Variants of a minibinder against an HTH gntR-type domain-containing protein

The target was an HTH gntR-type domain-containing protein with the sequence: MHLLERLPRETGRDYALRTIKENIISLDLAPGSLVSENELSAEMGLSRTPVRESLIELAKVKIVEIIPQKGSVVSRIDYDLVEESRFMRHVLECAVVELDCELAGPDELNRLEENVKLQNFYLEHGSAESLMEMDNQFHSILFEIAQKKQVYSLIQNISIHFDRVRRMALESNKDLKIVEDHAQILNAIRSNDPQQARYLTQIHLSRYKFDAAAIRERYPQYF

The starting binder had the sequence: SKLLQILNRRYEAIALKLAFLLYKNGLDDLANLTLKLIKEYRKTGKFDPAIMKFLGSYMKDYDFSKSSESFKKSGKKLVDVVEEYMKYLEENQ

Folding the sequences together gives this model.
Amino acid sequence: MHLLERLPRETGRDYALRTIKENIISLDLAPGSLVSENELSAEMGLSRTPVRESLIELAKVKIVEIIPQKGSVVSRIDYDLVEESRFMRHVLECAVVELDCELAGPDELNRLEENVKLQNFYLEHGSAESLMEMDNQFHSILFEIAQKKQVYSLIQNISIHFDRVRRMALESNKDLKIVEDHAQILNAIRSNDPQQARYLTQIHLSRYKFDAAAIRERYPQYF
Amino acid sequence: SKLLQILNRRYEAIALKLAFLLYKNGLDDLANLTLKLIKEYRKTGKFDPAIMKFLGSYMKDYDFSKSSESFKKSGKKLVDVVEEYMKYLEENQ
Repeated sequence: MHLLERLPRETGRDYALRTIKENIISLDLAPGSLVSENELSAEMGLSRTPVRESLIELAKVKIVEIIPQKGSVVSRIDYDLVEESRFMRHVLECAVVELDCELAGPDELNRLEENVKLQNFYLEHGSAESLMEMDNQFHSILFEIAQKKQVYSLIQNISIHFDRVRRMALESNKDLKIVEDHAQILNAIRSNDPQQARYLTQIHLSRYKFDAAAIRERYPQYF
Repeated sequence: SKLLQILNRRYEAIALKLAFLLYKNGLDDLANLTLKLIKEYRKTGKFDPAIMKFLGSYMKDYDFSKSSESFKKSGKKLVDVVEEYMKYLEENQ
């Protein structure tokens, strides 16, 4: 497991949740692996309570299964749950990008453009981790412009099912098309073309399906 | 150690963003050196102290008066990172 830097004023529980979530998405806590509260607590320098609370939160969305007295099992990749999470993201993000066409001013468009420029730079010089971070920021900004920050916050844990597969796709194949999608979505928002923004968002969120067989072939142990 | 692992990941992220901003500000040679630092870190797990010290010294003395707030913030953040890393190395020898 790799450790994150603790944020200012971050509670032990919030730190534990964020760190465990990132390690699940990055596959350092691999699908099907067994982890213990004691091991996680020791690695993070936390007591067991915040770690247990974090695992309970992840169990509510089927990312882990808590086995009493044994530990927690990180869920295997389940394409039914991935598709359910993708469907949720698709419906919400299509509505969000339509609102962004109406609500984005010059400052908001500049924020999105800077992020896309960073994504292109990280595509050449970064890692899957750095690209995923910029991708997460891109989508966070979309929800913020639409004034749906609370919605974005509430769906983060469920989104892990989809986010793991997106991370696997990026590691397999540092796909230029994902970054190109973001640039095209931005251009549709700038042009106030909500139908094009919605269409591009649908294409973007469906790309993992073209990689699904390759992902299963490369990571058969995770299914 | 766990502290070094946390420091190194943070330093990589800060250095990578600074490299982008260095190119944007026409400091291509310095951006290339920063990318070299990151590339060697990915191979070896260690940041070259000589390159870190050079980058930190350069950004500490840099005149940000005509720079964007983003570039100024990133440069000052690298200075802090370099000072923190050099202190860690000194204390752990």

All structures and binding outcomes described here were computed, and none was measured in an experiment.

The first design carried the binder mutation L16P, which was predicted to impair binding severely. In the starting binder, L16 lay in helix 1 and rested against target Y122 and H125. With proline there, the binder could not be placed reliably. Proline lacks the backbone NH that a helix uses for hydrogen bonding, so it may have disturbed the helix as well as the packing. The starting binder remained the current lead.

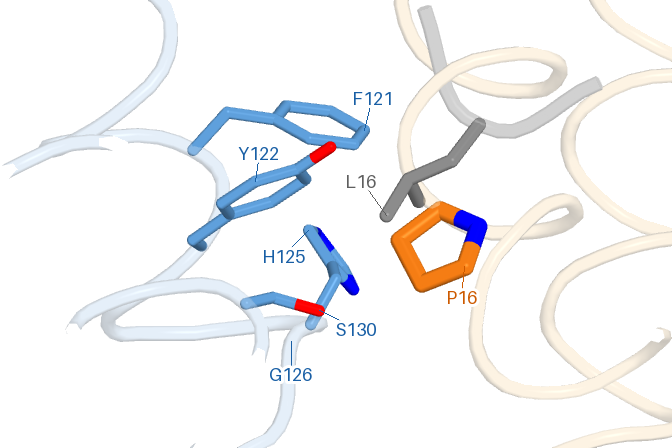
L16P, with the old side chain in gray, the new one in orange, and target F121, Y122, H125, G126 and S130 in blue. These views use one predicted model apiece and draw its polar contacts as dashes; some don't hold up in repeat predictions, and the text doesn't count them.

L16H, at the same position, was also expected to hurt badly, and it gave no dependable model of the complex. Histidine has an ordinary backbone, but its flat, polar ring was probably a poor substitute for leucine's hydrocarbon surface against target Y122 and H125.

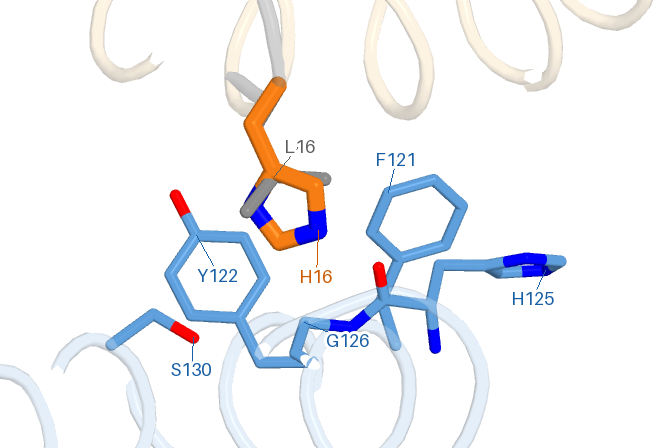
L16H, laid onto the earlier pose, beside target F121, Y122, H125 and G126.

With I6Q, earlier in helix 1, predicted binding was essentially unchanged. Isoleucine had leaned on target L3 and E5, whereas glutamine met target H2 and hydrogen-bonded to the backbone of M1. Binder R9 also gained a salt bridge to target D28, and binder L16 reached target G126. The target's N-terminal loop seemed to accept either a nonpolar or a polar partner here. The mutation was not kept.

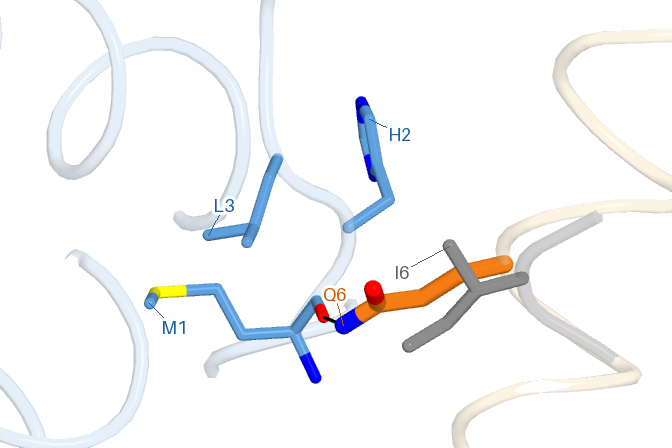
I6Q near target M1, H2 and L3, with the old binder laid onto the new pose.

The next design, L16G, was predicted to impair binding greatly. Glycine left no side chain to cover target Y122 and H125, and no convincing bound arrangement emerged. Both the missing surface and glycine's tendency to loosen helices could have contributed.

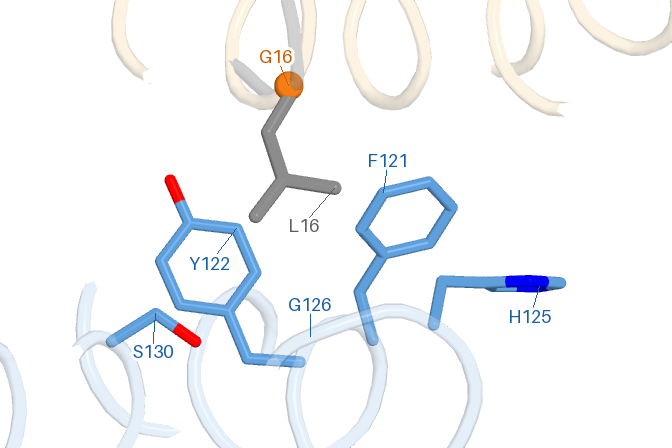
L16G, laid onto the earlier pose, with target F121, Y122, H125 and G126.

One residue along, K17Y was expected to hurt severely. Lysine had only grazed target Y122, yet the tyrosine variant had no reliable position on the target. So slight a contact did not explain the result, although a rigid ring may have been harder to accommodate than a flexible chain.

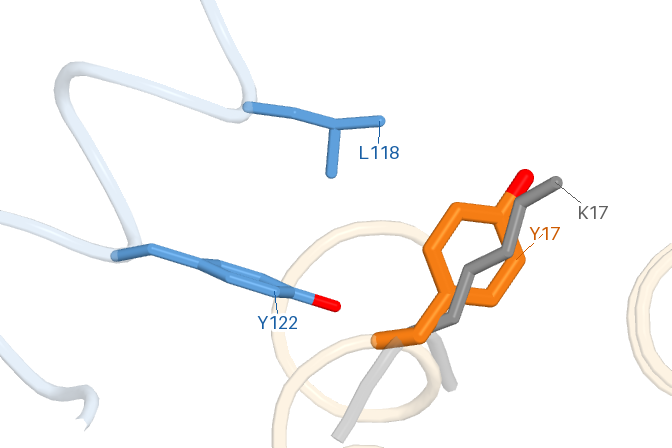
K17Y beside target L118 and Y122.

L16W was predicted to impair binding by a wide margin. How this variant would sit on the target was uncertain, but tryptophan was plausibly too bulky for the space by target Y122 and H125. Taken with the earlier substitutions, it suggested that position 16 depended on shape as well as hydrophobicity.

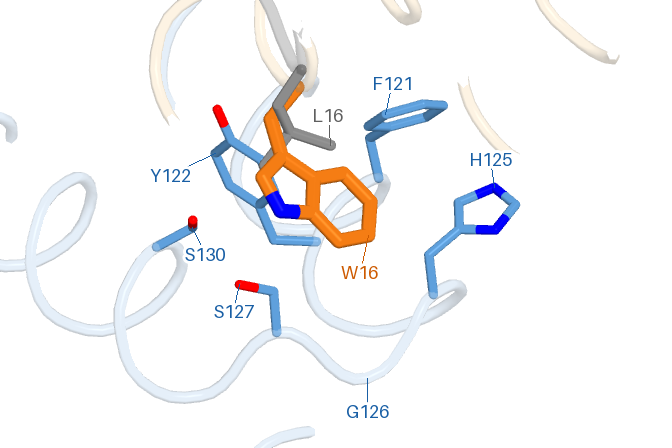
L16W among target F121, Y122, H125, G126, S127 and S130.

F20I and Y23A, made together in helix 1, were expected to hurt. Binder F20 had lain against target K117, L118 and F121, and binder Y23 against F121. Neither replacement kept a lasting contact, and the binder took up a different pose. Loss of aromatic packing around target F121 was a likely cause, though the two effects could not be separated. The starting binder was still the current lead.

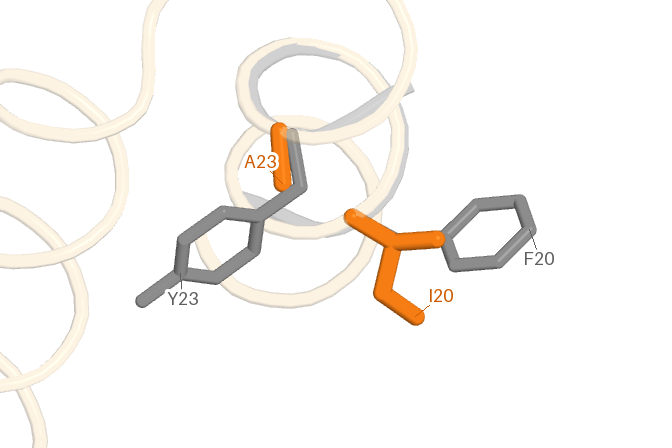
F20I and Y23A, with the old binder laid onto the new pose.

K24M, further along helix 1, was predicted to improve binding. Lysine had formed a salt bridge with target E114, while methionine made no persistent contact, so the contacts did not account for the gain. Exposed salt bridges often contribute little because water competes for both charges, and methionine may have suited the helix better. This design became the current lead.

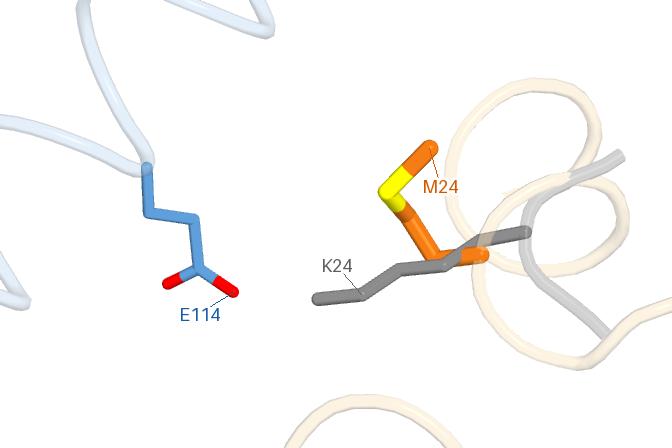
K24M near target E114.

The next design added R10K in helix 1 and R42Y in helix 2, a pair expected to help greatly. Binder K10 preserved arginine's salt bridge with target E5 and lay against that residue. Binder R42 had hydrogen-bonded to the backbone of target H125, whereas Y42 covered target G126 and S127 and bonded to the S127 backbone. Elsewhere, binder E12 gained a hydrogen bond to target S127 and binder L16 reached target G126, although binder E84 came near the like charge of target E5. A flat ring may suit the backbone that glycine leaves exposed in this loop, but neither mutation was tried alone. Both were carried into the current lead.

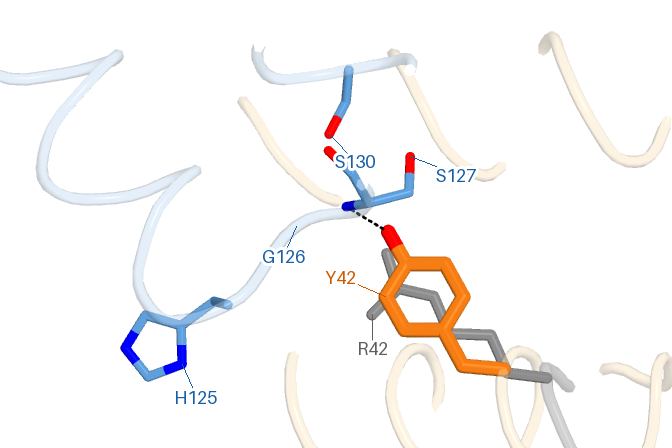
R42Y beside target H125, G126, S127 and S130.

I38L, in helix 2, made no appreciable difference to predicted binding. Neither side chain engaged the target consistently. Binder K2 gained a salt bridge to target E43, while binder Y42 lost its hydrogen bond to target S127. These shifts may have offset each other or simply mattered little, and the current lead kept I38.

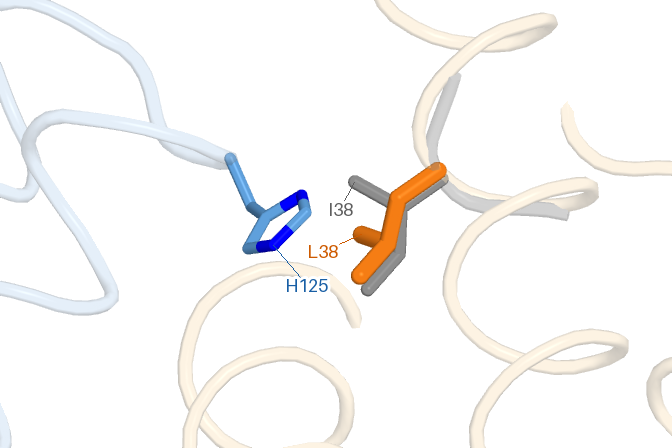
I38L near target H125.

Back in helix 1, L21Y was predicted to improve binding. Leucine had scarcely reached target E114, but tyrosine rested against it and formed a hydrogen bond with it. A longer side chain ending in a hydroxyl was a plausible match for this glutamate, and apparently outweighed the loss of the bond between binder E12 and target S127. L21Y joined K24M, R10K and R42Y in the current lead.

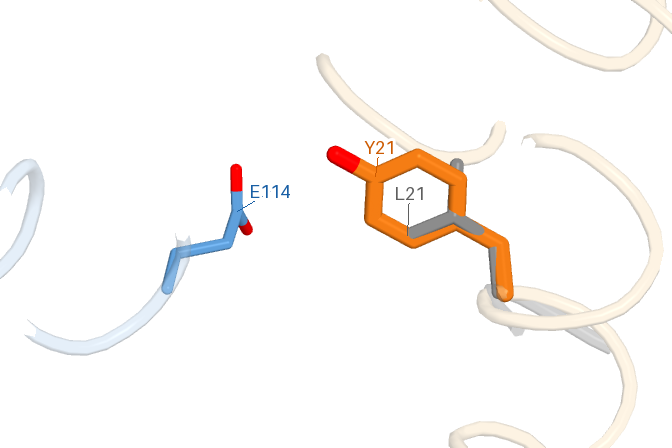
L21Y beside target E114.

Y42L was expected to hurt badly. Unlike tyrosine, leucine did not maintain contact with target G126 and S127. Binder L16 also lost touch with target G126, and binder Q5 lost its contact with target H2 and its hydrogen bond to the L3 backbone. This single mutation supported a major role for the tyrosine, which perhaps steadied the binder well beyond its own site. The current lead retained Y42.

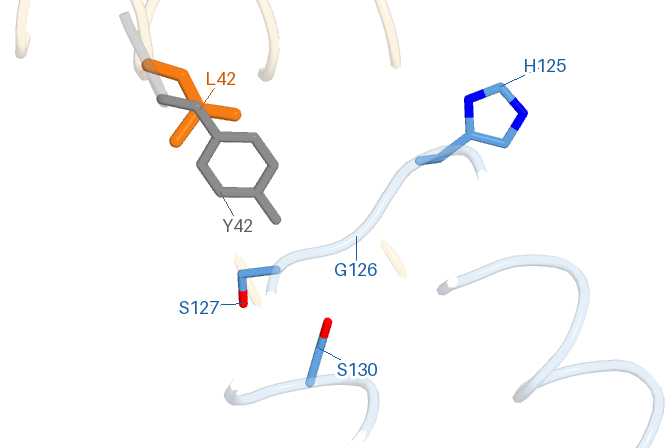
Y42L with target H125, G126, S127 and S130.

Combining L16I with K39S in helix 2 was predicted to impair binding sharply. In the current lead, L16 nestled among target F121, Y122, H125 and G126, but isoleucine reached only F121 and Y122. Serine gave up lysine's faint contact with target H125. Binder Y42 also came away from target G126 and S127, and binder Q5 lost its bond to target L3. Isoleucine branches closer to the backbone than leucine and may have fitted poorly, though K39S could have shared the responsibility. Neither was kept.

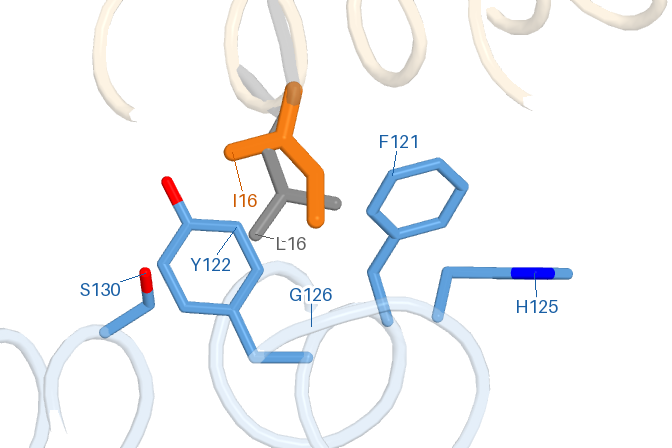
L16I among target F121, Y122, H125, G126 and S130.

L16G was then paired with S74I in helix 4, and the combination was expected to hurt greatly. Glycine merely brushed target F121 and Y122, while binder K17 lost contact with target L118 and binder Y42 with target G126. Binder position 74 had no regular contact before or after. Since L16G alone had fared similarly in the starting binder, it was the likelier cause.

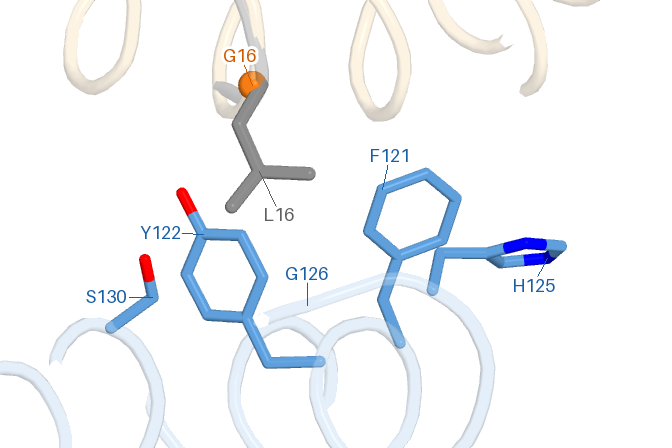
L16G beside target F121, Y122, H125, G126 and S130.

A design with K17F and F20L was predicted to impair binding severely. In the current lead, K17 lay along target L118, and F20 against target K117, L118 and F121. The variant yielded no trustworthy complex. The result echoed the earlier designs that put a ring at position 17 or removed one from position 20, but it could not be assigned to either mutation.

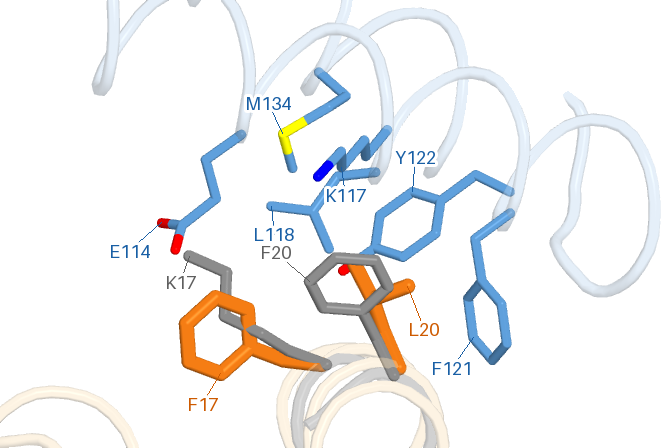
F20L and K17F, laid onto the earlier pose, near target K117, L118, F121 and Y122.

F20Y, which added only a hydroxyl, was expected to hurt badly. Tyrosine still met target K117, L118 and F121. Binder R9 gained contact with target E129 and binder E12 regained its bond to target S127, but binder Q5 lost its hold on target H2 and L3, as did binder K17 on target L118. The ring's own contacts did not explain the penalty. The hydroxyl may have been costly to bury in largely nonpolar surroundings, or may have nudged the helix aside.

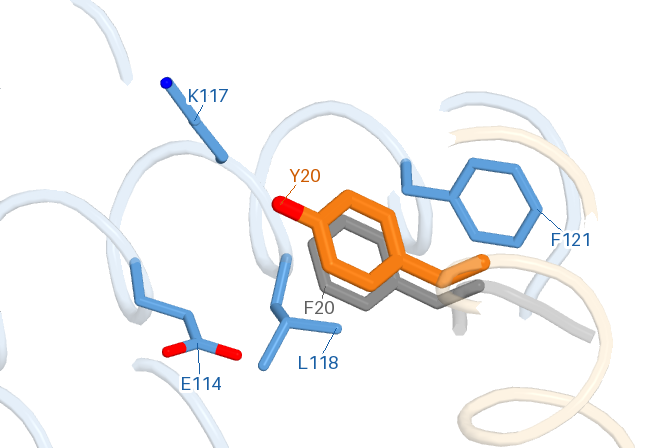
F20Y beside target E114, K117, L118 and F121.

The best design overall carried R10K, L21Y, K24M and R42Y. Its interface was modelled with confidence, and it was predicted to bind far better than the starting binder. Its sequence was: SKLLQILNRKYEAIALKLAFYLYMNGLDDLANLTLKLIKEYYKTGKFDPAIMKFLGSYMKDYDFSKSSESFKKSGKKLVDVVEEYMKYLEENQ

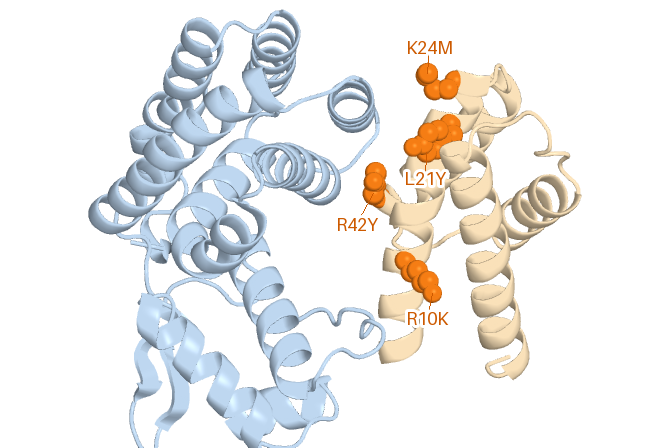
The whole final complex, with the target in pale blue, the binder in pale orange and the side chains that differ from the start as orange spheres.

The predictions favored a binder whose helix 1 fitted closely over target L118, F121 and Y122. That meant leucine at binder position 16 and phenylalanine at 20, with binder A19, Y23 and L35 also gathered around target F121. They favored tyrosine at binder position 42, against the target's G126 and S127 loop, and at 21, within hydrogen-bonding reach of target E114. Methionine was preferred to lysine at 24, for unclear reasons. The best design kept positive side chains at 9 and 10, opposite target E129 and E5, while binder positions 6 and 38 tolerated the substitutions tried. The changes to avoid were replacing binder L16, putting an aromatic ring at 17, adding a hydroxyl at 20 and exchanging Y42 for leucine. Aliphatic residues at 20 also looked unfavorable, although they were tried only alongside other mutations.